Designing a nanobody against a clostridial Hpt domain-containing protein

The target was an Hpt domain-containing protein from Clostridia.

Target sequence, possibly one domain of the protein: MSKNKVYIDPDLEFLIPQFLENREEDIQRLKKLLQESEFDQIIIIGHSLKGSGGGYGFDYLTEIGSKIEKNAEAKNKEEIKNLISELKNYLDNIEIIYEDQ

Starting nanobody, numbered sequentially rather than by an antibody scheme: EVQLVESGGGLVQPGGSLTLSCAASGSTISDNPSAWYRQAPGKKRELVAGIFPNGRTVYADSVKGRFTISRDNAKNSVYLQMNSLRAEDTAVYYCAVVFYDGGLKPHWGQGTLVTVSS

Predicted complex (target, then binder):
């Protein structure tokens, strides 16, 4: 099953544009914080992404968020940079399918 | 844990008005979207109106121009003003809050019954 397919209850469709916009803002914040080596703040964003993914049916987002959190704890700048790019690619290629749950 | 208590439902004649209130406690709701949903007997629950932290609103087509959602941050409350009520508006109305960092799983109130007699 494609990681890029996300199944969402139609009753929640009105939330999706702002949810995705928030994720683009997270990417911008992560890029800036990484340049500034603000790992404590990157941990916070990674944790938030992890929580947001599971609740919205965005399972891959949870996976990426967990990895960002762990690599920020380890201060691994290069891997965080790779994960931010992976997150952007995921969001750019996402296909949302509205289906009753 | 947020708790939501709806009030203001009741029996009203077609063309009448009601104001529904939803008081939240346990968490501040102003930074997250709030919404009203309704469920008529034998039908699926449907979105009626939503309000975002920045004040932007959305409405179901069936209620546009008749219903208004609003929020009072100082009272940690959400309201639904219902005007020009019709028989098809008869339903249990539910307040919901969706915390962006807690997923797309709404927190629901117990519901308040609105009956529009024909």
């Amino acid at each position: 099953m494609s990681k890029n397919k996300v199944y969402i209850d139609p009753d929640l469709e009105f939330l999706i544009p702002q949810f995705l916009e928030n994720r683009e803002e997270d990417i911008q914040r992560l890029k800036k914080l990484l340049q500034e080596s603000e790992f404590d703040q990157i941990i916070i964003i990674g944790h938030s992404l992890k929580g947001s993914g599971g609740g919205y049916g965005f399972d891959y987002l949870t996976e990426i968020g967990s990895k960002i959190e762990k690599n920020a704890e380890a201060k691994n700048k290069e891997e965080i940079k790779n994960l931010i790019s992976e997150l952007k690619n995921y969001l750019d290629n996402i296909e949302i399918i509205y289906e009753d749950q | 844990e947020v708790q939501l208590v709806e009030s203001g439902g009741g029996l009203v004649q077609p063309g009448g008005s009601l104001t529904l209130s939803c008081a939240a406690s346990g968490s501040t709701i102003s930074d997250n979207p709030s919404a009203w949903y309704r469920q008529a007997p034998g039908k699926k629950r449907e979105l009626v109106a939503g309000i975002f932290p920045n004040g932007r609103t959305v409405y179901a087509d069936s209620v546009k121009g008749r219903f208004t959602i609003s929020r009072d941050n100082a009272k940690n409350s959400v309201y639904l003003q219902m005007n020009s009520l019709r028989a098809e508006d008869t339903a249990v109305y539910y307040c919901a809050v969706v915390f962006y960092d807690g997923g797309l799983k709404p927190h629901w109130g117990q519901g308040t019954l609105v009956t529009v007699s024909s």

All structures and binding effects here were computed rather than measured, and may be mistaken.

1. The first variant was P33W+G50W+V98W. In the starting nanobody, Pro33 in CDR1 and Val98 in CDR3 both rested against target Leu15, while Gly50 in CDR2 grazed target Phe14. Predicted binding was much weaker, and the starting design remained the running best. The variant could not be placed reliably on the target. Three tryptophans probably overcrowded the space around Phe14 and Leu15, though no single one could be blamed.

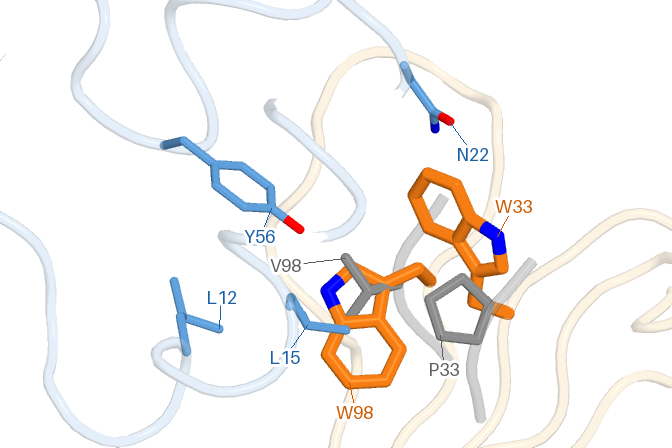
V98W and P33W, with old side chains in gray, new ones in orange, and target Leu12, Leu15, Asn22 and Tyr56 in blue. Throughout, dashed lines are the polar contacts of just the one model drawn; a bond that most other predictions lack is treated as absent in the text.

2. R56P+G103D replaced Arg56 in CDR2, which had no consistent target contact, and Gly103 in CDR3, which brushed target Gly51, Ser52, Gly55 and Tyr56. The pair was predicted to destabilize the complex and was dropped. No dependable binding geometry emerged. Proline may have strained CDR2, or aspartate may have fitted poorly against the target's glycine-rich stretch.

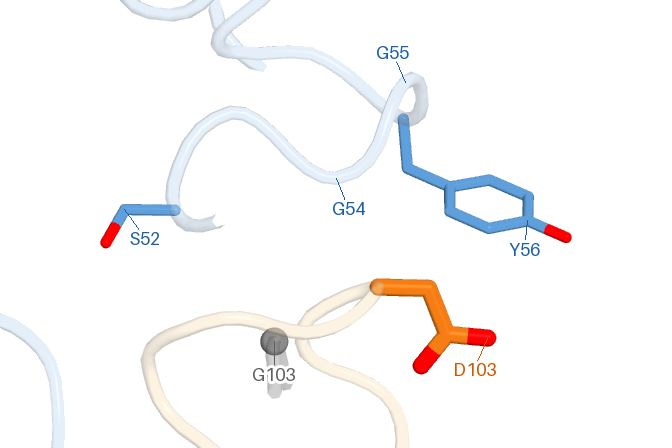
G103D beside target Ser52, Gly54, Gly55 and Tyr56.

3. Both replacements in F99I+L104A lay in CDR3, where Phe99 made no lasting contact and Leu104 leaned on target Leu15 and Tyr56. Predicted binding was weaker, so neither was kept. The bound arrangement was uncertain, but trimming leucine to a methyl side chain plausibly removed useful hydrophobic packing.

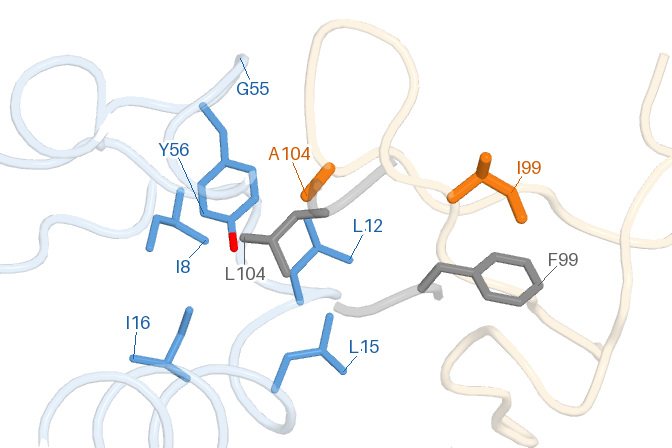
L104A and F99I with target Ile8, Leu12, Leu15, Ile16, Gly55 and Tyr56.

4. V98I enlarged the CDR3 valine that touched target Leu15. Predicted binding was essentially unchanged, and the starting design stayed in place. Isoleucine met the same leucine, suggesting that there was room for an extra carbon but little to gain from it alone.

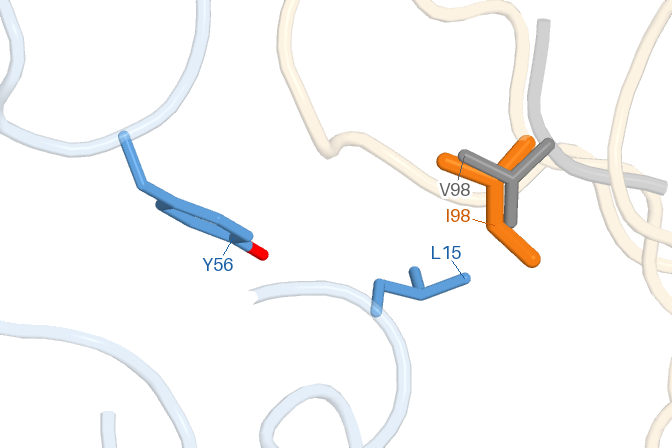
V98I near target Leu15 and Tyr56.

5. G103R put a long, positively charged side chain on the CDR3 glycine that skimmed target Gly51, Ser52, Gly55 and Tyr56. This replacement was predicted to destabilize the complex and was set aside. Its contacts could not be assigned with confidence. With the rest of the nanobody unchanged, arginine may have lacked room so near the target backbone.

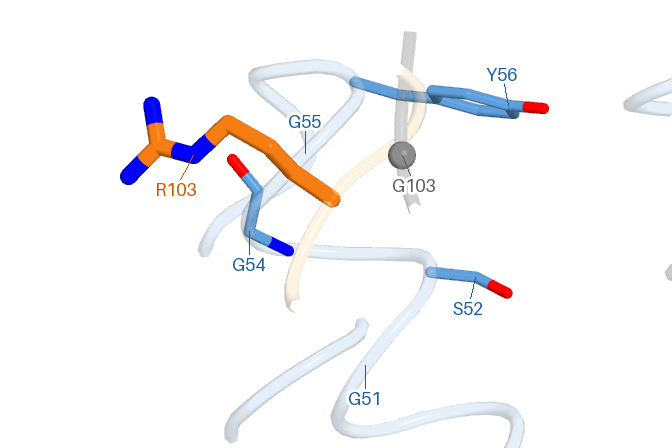
G103R overlaid on the earlier design's pose, with target Gly51, Ser52, Gly54, Gly55 and Tyr56.

6. F99M+G103M placed methionines in CDR3 at Phe99, which had no regular partner, and at Gly103, beside the target's glycine-rich stretch. Predicted binding came out weaker, and the running best stood. Again there was no trustworthy model of the complex. Acidic, basic and neutral side chains at 103 had now all appeared in weaker-predicted variants, hinting at a problem of space or loop shape in the starting design, although only arginine had been tested alone.

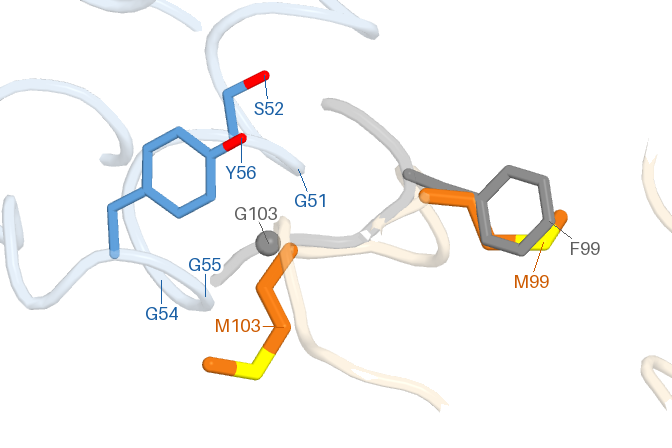
G103M and F99M overlaid on the earlier design's pose, with target Gly51, Ser52, Gly54, Gly55 and Tyr56.

7. V98I+G103R+P106L changed three CDR3 residues: Val98 on target Leu15, Gly103 by the glycine-rich stretch, and Pro106 on target Leu12. Predicted binding was stronger, and this variant became the running best. The nanobody settled into a shifted position, with Ile98 against target Leu12, Phe14 and Leu15, Arg103 against Gly57, and Leu106 against Asp11 and Leu12. Binder Pro33 and Ala35 also reached target Phe14. Binder Tyr100 traded its backbone hydrogen bond to target Ser52 for contact with Gly55, and binder Leu104 left target Leu15. Since neither V98I nor G103R had helped alone, the gain probably needed P106L or the combination. Removing the rigid proline may have let the loop resettle and accommodate arginine.

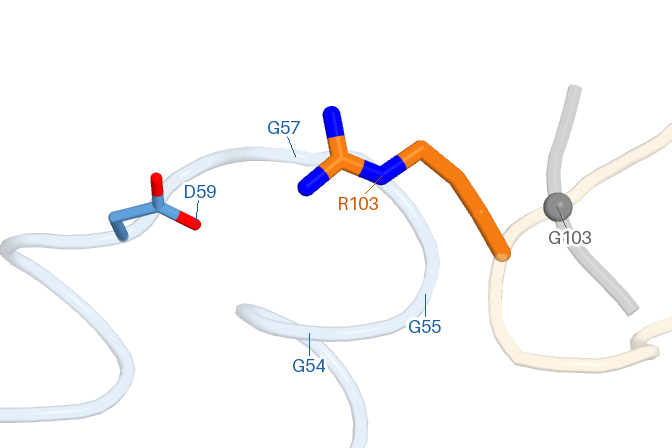
G103R with target Gly54, Gly55, Gly57 and Asp59, the old binder overlaid on the new pose.

8. F52L+F99I exchanged two aromatic residues for aliphatic ones. Phe52 in CDR2 lay against target Phe14, Leu15 and Gln18, whereas Phe99 in CDR3 still had no steady partner. The pair was predicted to stabilize the complex and was carried forward. Leu52 kept Phe14 and Gln18, and Ile99 stayed off the target. Binder Pro33 lost target Phe14, and binder Ile98 lost Leu15. These contacts did not explain the gain, which could have come from either replacement.

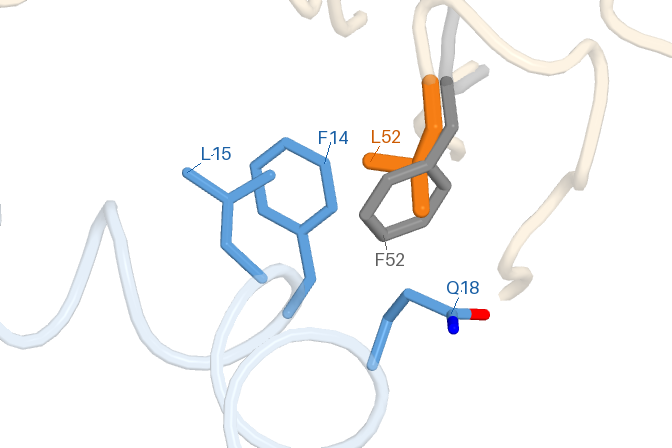
F52L with target Phe14, Leu15 and Gln18.

9. T28K added a positive charge in CDR1, at a threonine with no persistent target contact. Predicted binding stayed about level, so the running best was retained. Lys28 found no partner either. A salt bridge between framework Lys44 and target Asp100 disappeared, which suggested that it had contributed little.

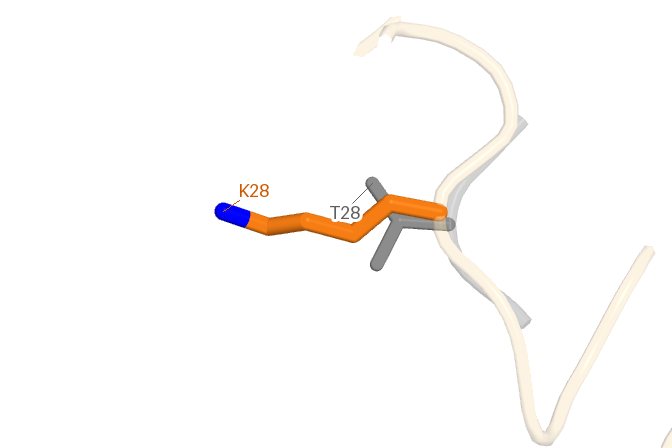
T28K, with no target residue close enough to draw.

10. Y100L replaced the CDR3 tyrosine that now rested on target Gly55. The result was stronger predicted binding and a new running best. Leu100 held the Gly55 contact, while binder Ile98 regained target Leu15 and binder Leu104 picked up target Leu12. Glycine leaves a helix's backbone exposed, and the smaller leucine probably covered that spot while letting its neighbors sit closer to the target's leucines.

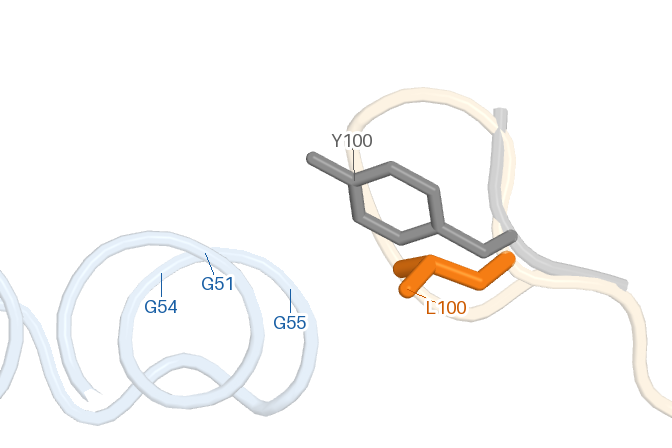
Y100L beside target Gly51, Gly54 and Gly55.

11. S34L+V58F enlarged two residues around target Phe14: Ser34 in CDR1, which only just reached it, and Val58 in CDR2, which sat against it. Predicted binding was far weaker, and both were discarded. Leu34 and Phe58 met Phe14 much as before, but the nanobody moved. It lost the salt bridge from its Arg45 to target Asp11, along with the Leu52 packing and Arg56 hydrogen bond at target Gln18. The added bulk may have levered it away from those partners.

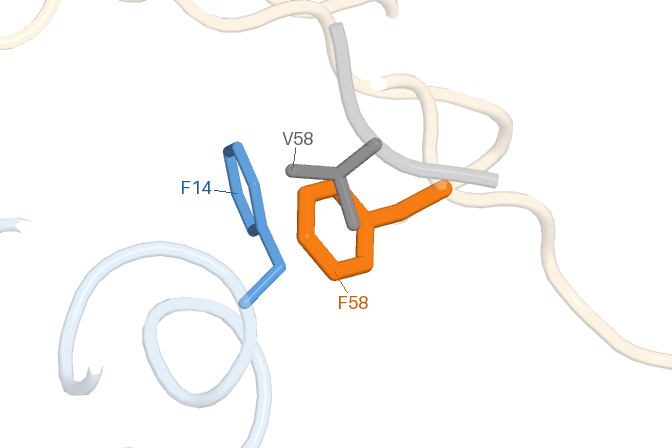
V58F next to target Phe14.

12. R103Y put an aromatic ring in place of the CDR3 arginine, by then in only glancing contact with target Gly54, Gly55, Gly57 and Asp59. It was predicted to destabilize the complex greatly, so arginine stayed. Tyr103 lay against target Gly51, Gly53 and Gly55 in a shifted complex, where binder Leu47 gained packing and a backbone hydrogen bond with target Asp11, and binder Leu100 reached Gln18. However, binder Ala35, Arg45 and Leu52 lost target Phe14, Asp11 and Gln18, respectively. Seating the ring apparently cost more elsewhere than it gained locally.

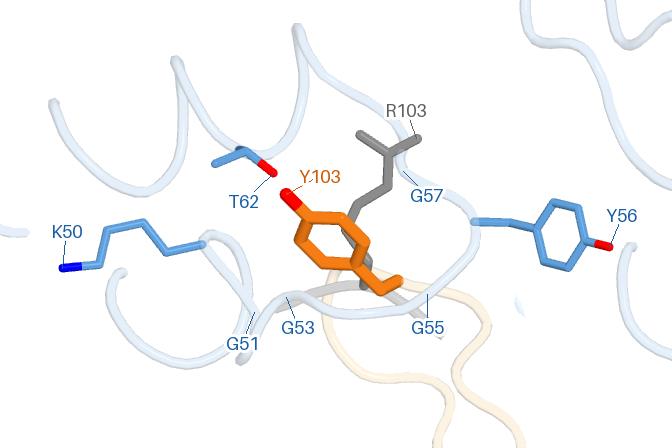
R103Y with target Lys50, Gly51, Gly53, Gly55, Tyr56, Gly57 and Thr62, the old binder overlaid on the new pose.

13. N32H+D101E altered Asn32 in CDR1 and Asp101 in CDR3, neither of which regularly touched the target. Predicted binding was stronger, and both replacements joined the running best. His32 and Glu101 made no steady contacts either, so the interface offered no direct explanation. An effect on loop conformation was possible.

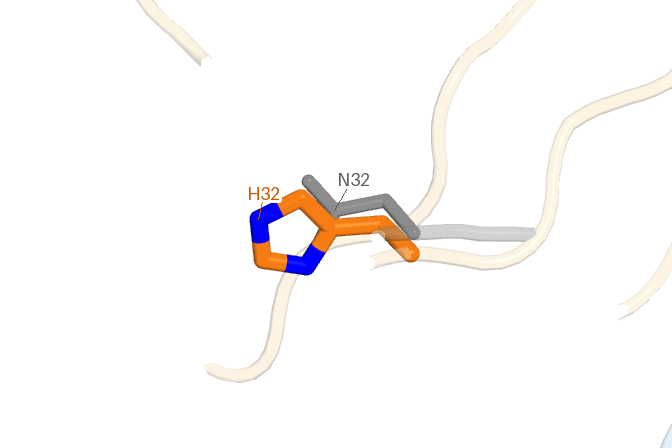
N32H, with no target residue near enough to show.

14. G102S gave a small polar side chain to a CDR3 glycine that lightly touched target Gly54 and Gly55. The predicted stability of the complex hardly changed, and glycine was kept. Serine brushed the same residues, so the position seemed to tolerate a small side chain without benefiting from it.

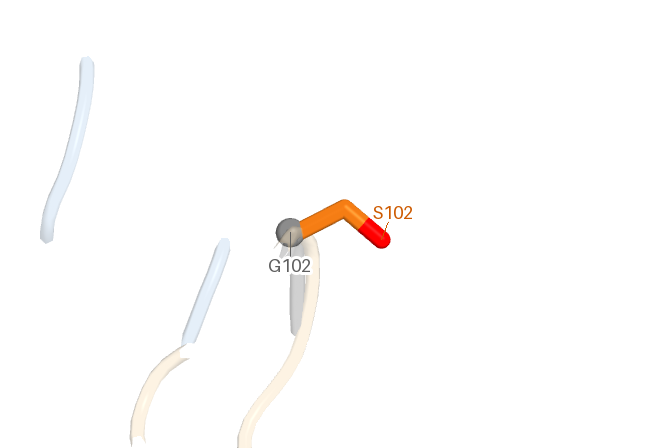
G102S, with no target residue within drawing distance.

15. G50F+N54H changed two CDR2 residues in faint contact with the target, Gly50 at Phe14 and Asn54 at Gln18. Predicted binding was much weaker, leaving the running best as it was. No convincing bound position was found. As in the first variant, a large ring at 50 may have taken the space needed by target Phe14, though neither variant isolated that position.

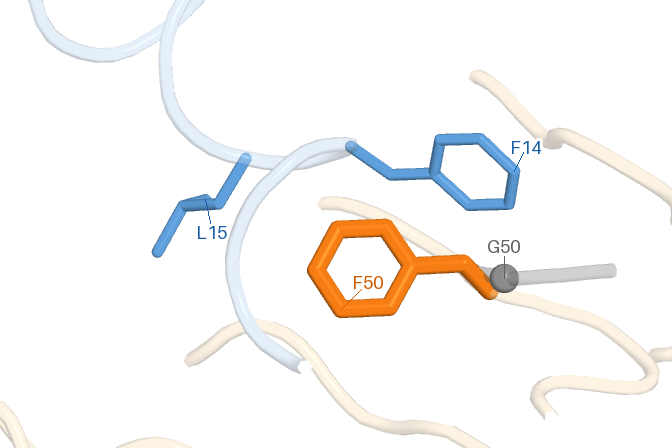
G50F with target Phe14 and Leu15.

16. A35S+L106E made two nonpolar residues polar. Ala35 in CDR1 touched target Phe14, and Leu106 in CDR3 lay across target Asp11 and Leu12. The pair was predicted to destabilize the complex severely and was not adopted. The modelled arrangement was too uncertain to read. Glutamate would probably have been repelled by Asp11 and covered Leu12 poorly, and serine may have been a poorer neighbor for the Phe14 ring.

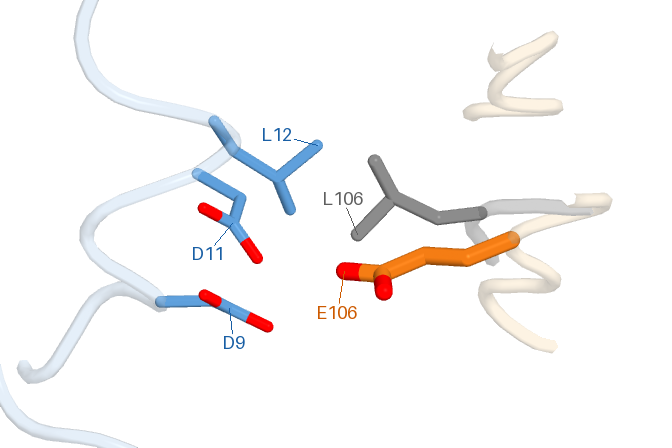
L106E overlaid on the earlier design's pose, with target Asp9, Asp11 and Leu12.

17. L52Q+L100H+G102Y replaced CDR2 Leu52, which contacted target Gln18, and two CDR3 residues: Leu100, on target Gly55, and Gly102, which grazed Gly54 and Gly55. Predicted binding was far weaker, and the variant was dropped. In a shifted complex, Tyr102 hydrogen-bonded to target Arg23 and Asp26 and pressed against them and against Ser48, Leu49 and Ser52. Binder Glu101 engaged target Asn22 and Arg23, and binder Gln52 hydrogen-bonded to the Phe14 backbone. Meanwhile His100 had no stable contact, binder Ile98 lost target Leu12 and Phe14, and binder Leu104 lost Leu12. The new, largely polar interactions apparently could not make up for the lost hydrophobic packing.

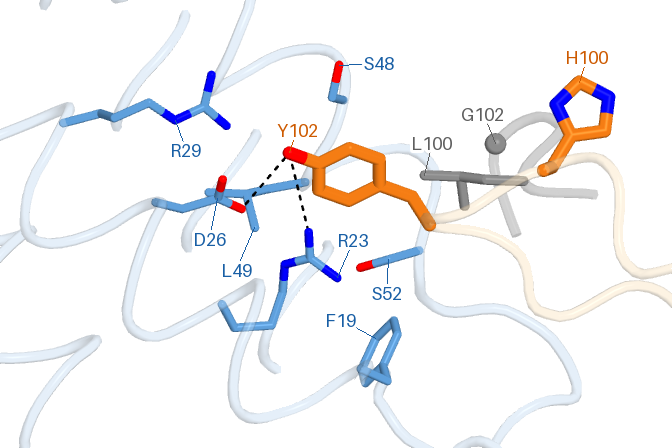
G102Y and L100H with target Phe19, Arg23, Asp26, Arg29, Ser48, Leu49 and Ser52, the old binder overlaid on the new pose.

18. L106P restored the original CDR3 proline in place of the leucine lying on target Asp11 and Leu12. Predicted binding was weaker, so leucine was retained. Pro106 only skimmed target Asp9 and Asp11. Binder Pro33 and Leu52 gained contact with target Phe14, but binder Val58 lost it, and binder Leu100 left Gly55. This single replacement supported a contribution from Leu106 itself, probably through both its packing and its effect on the loop's shape.

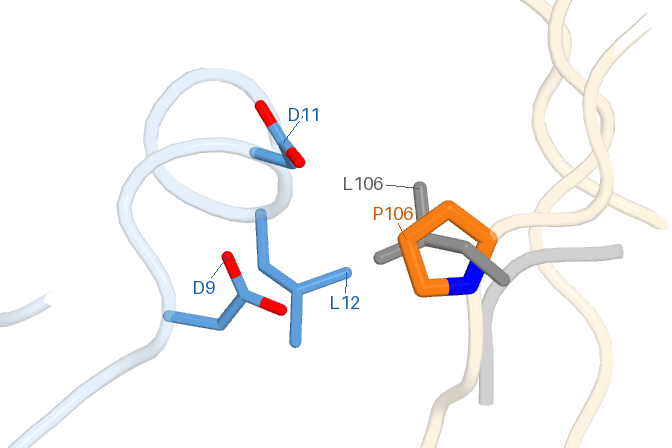
L106P near target Asp9, Asp11 and Leu12.

The best design overall was variant 13, which carried N32H+F52L+V98I+F99I+Y100L+D101E+G103R+P106L. Its predicted binding was much stronger than that of the starting nanobody, and its interface was modelled with confidence.

Final sequence: EVQLVESGGGLVQPGGSLTLSCAASGSTISDHPSAWYRQAPGKKRELVAGILPNGRTVYADSVKGRFTISRDNAKNSVYLQMNSLRAEDTAVYYCAVIILEGRLKLHWGQGTLVTVSS

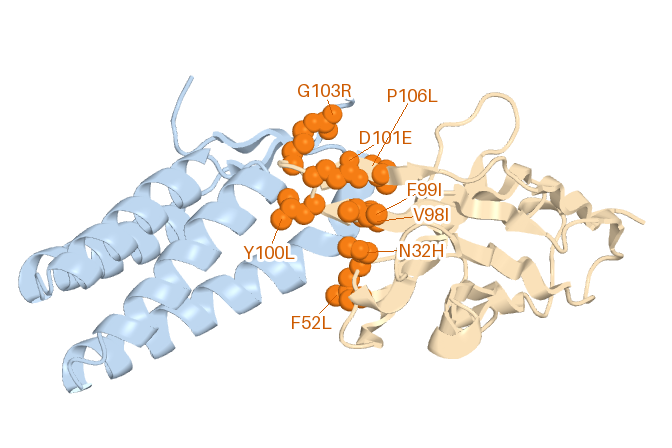
The whole final complex, with the target in pale blue, the binder in pale orange, and side chains that differ from the start as orange spheres.

Taken together, the predictions favored a binder that covered target Leu12, Phe14 and Leu15 with small and medium aliphatic side chains. In the final design, Ile98 touched all three. Binder Leu104 and Leu106 added to the cover of Leu12, Pro33 met Leu15, and Ala35, Leu47 and Val58 surrounded Phe14. At the target's glycine-rich stretch, leucine was preferred to tyrosine at binder position 100, while binder Leu104 rested on Tyr56 and made a backbone-to-backbone hydrogen bond with Gly55.

Polar contacts bordered this patch. Target Asp11 received a salt bridge from framework Arg45, a hydrogen bond to its backbone from Tyr37, and packing from Tyr37, Leu106 and Trp108. Farther along the helix, binder Leu52 lay against target Gln18, and binder Arg56 hydrogen-bonded to Gln18 and paired with Glu21.

The predictions disfavored variants that crowded Phe14 and Leu15 with large rings, shortened Leu104, or put proline or a negative charge at 106, although much of that evidence came from combined replacements. Binder position 103 depended on context: arginine was favored only once Ile98 and Leu106 accompanied it, and tyrosine was strongly disfavored. Above all, the predictions favored keeping the aliphatic core and its polar border intact over adding contacts at their expense.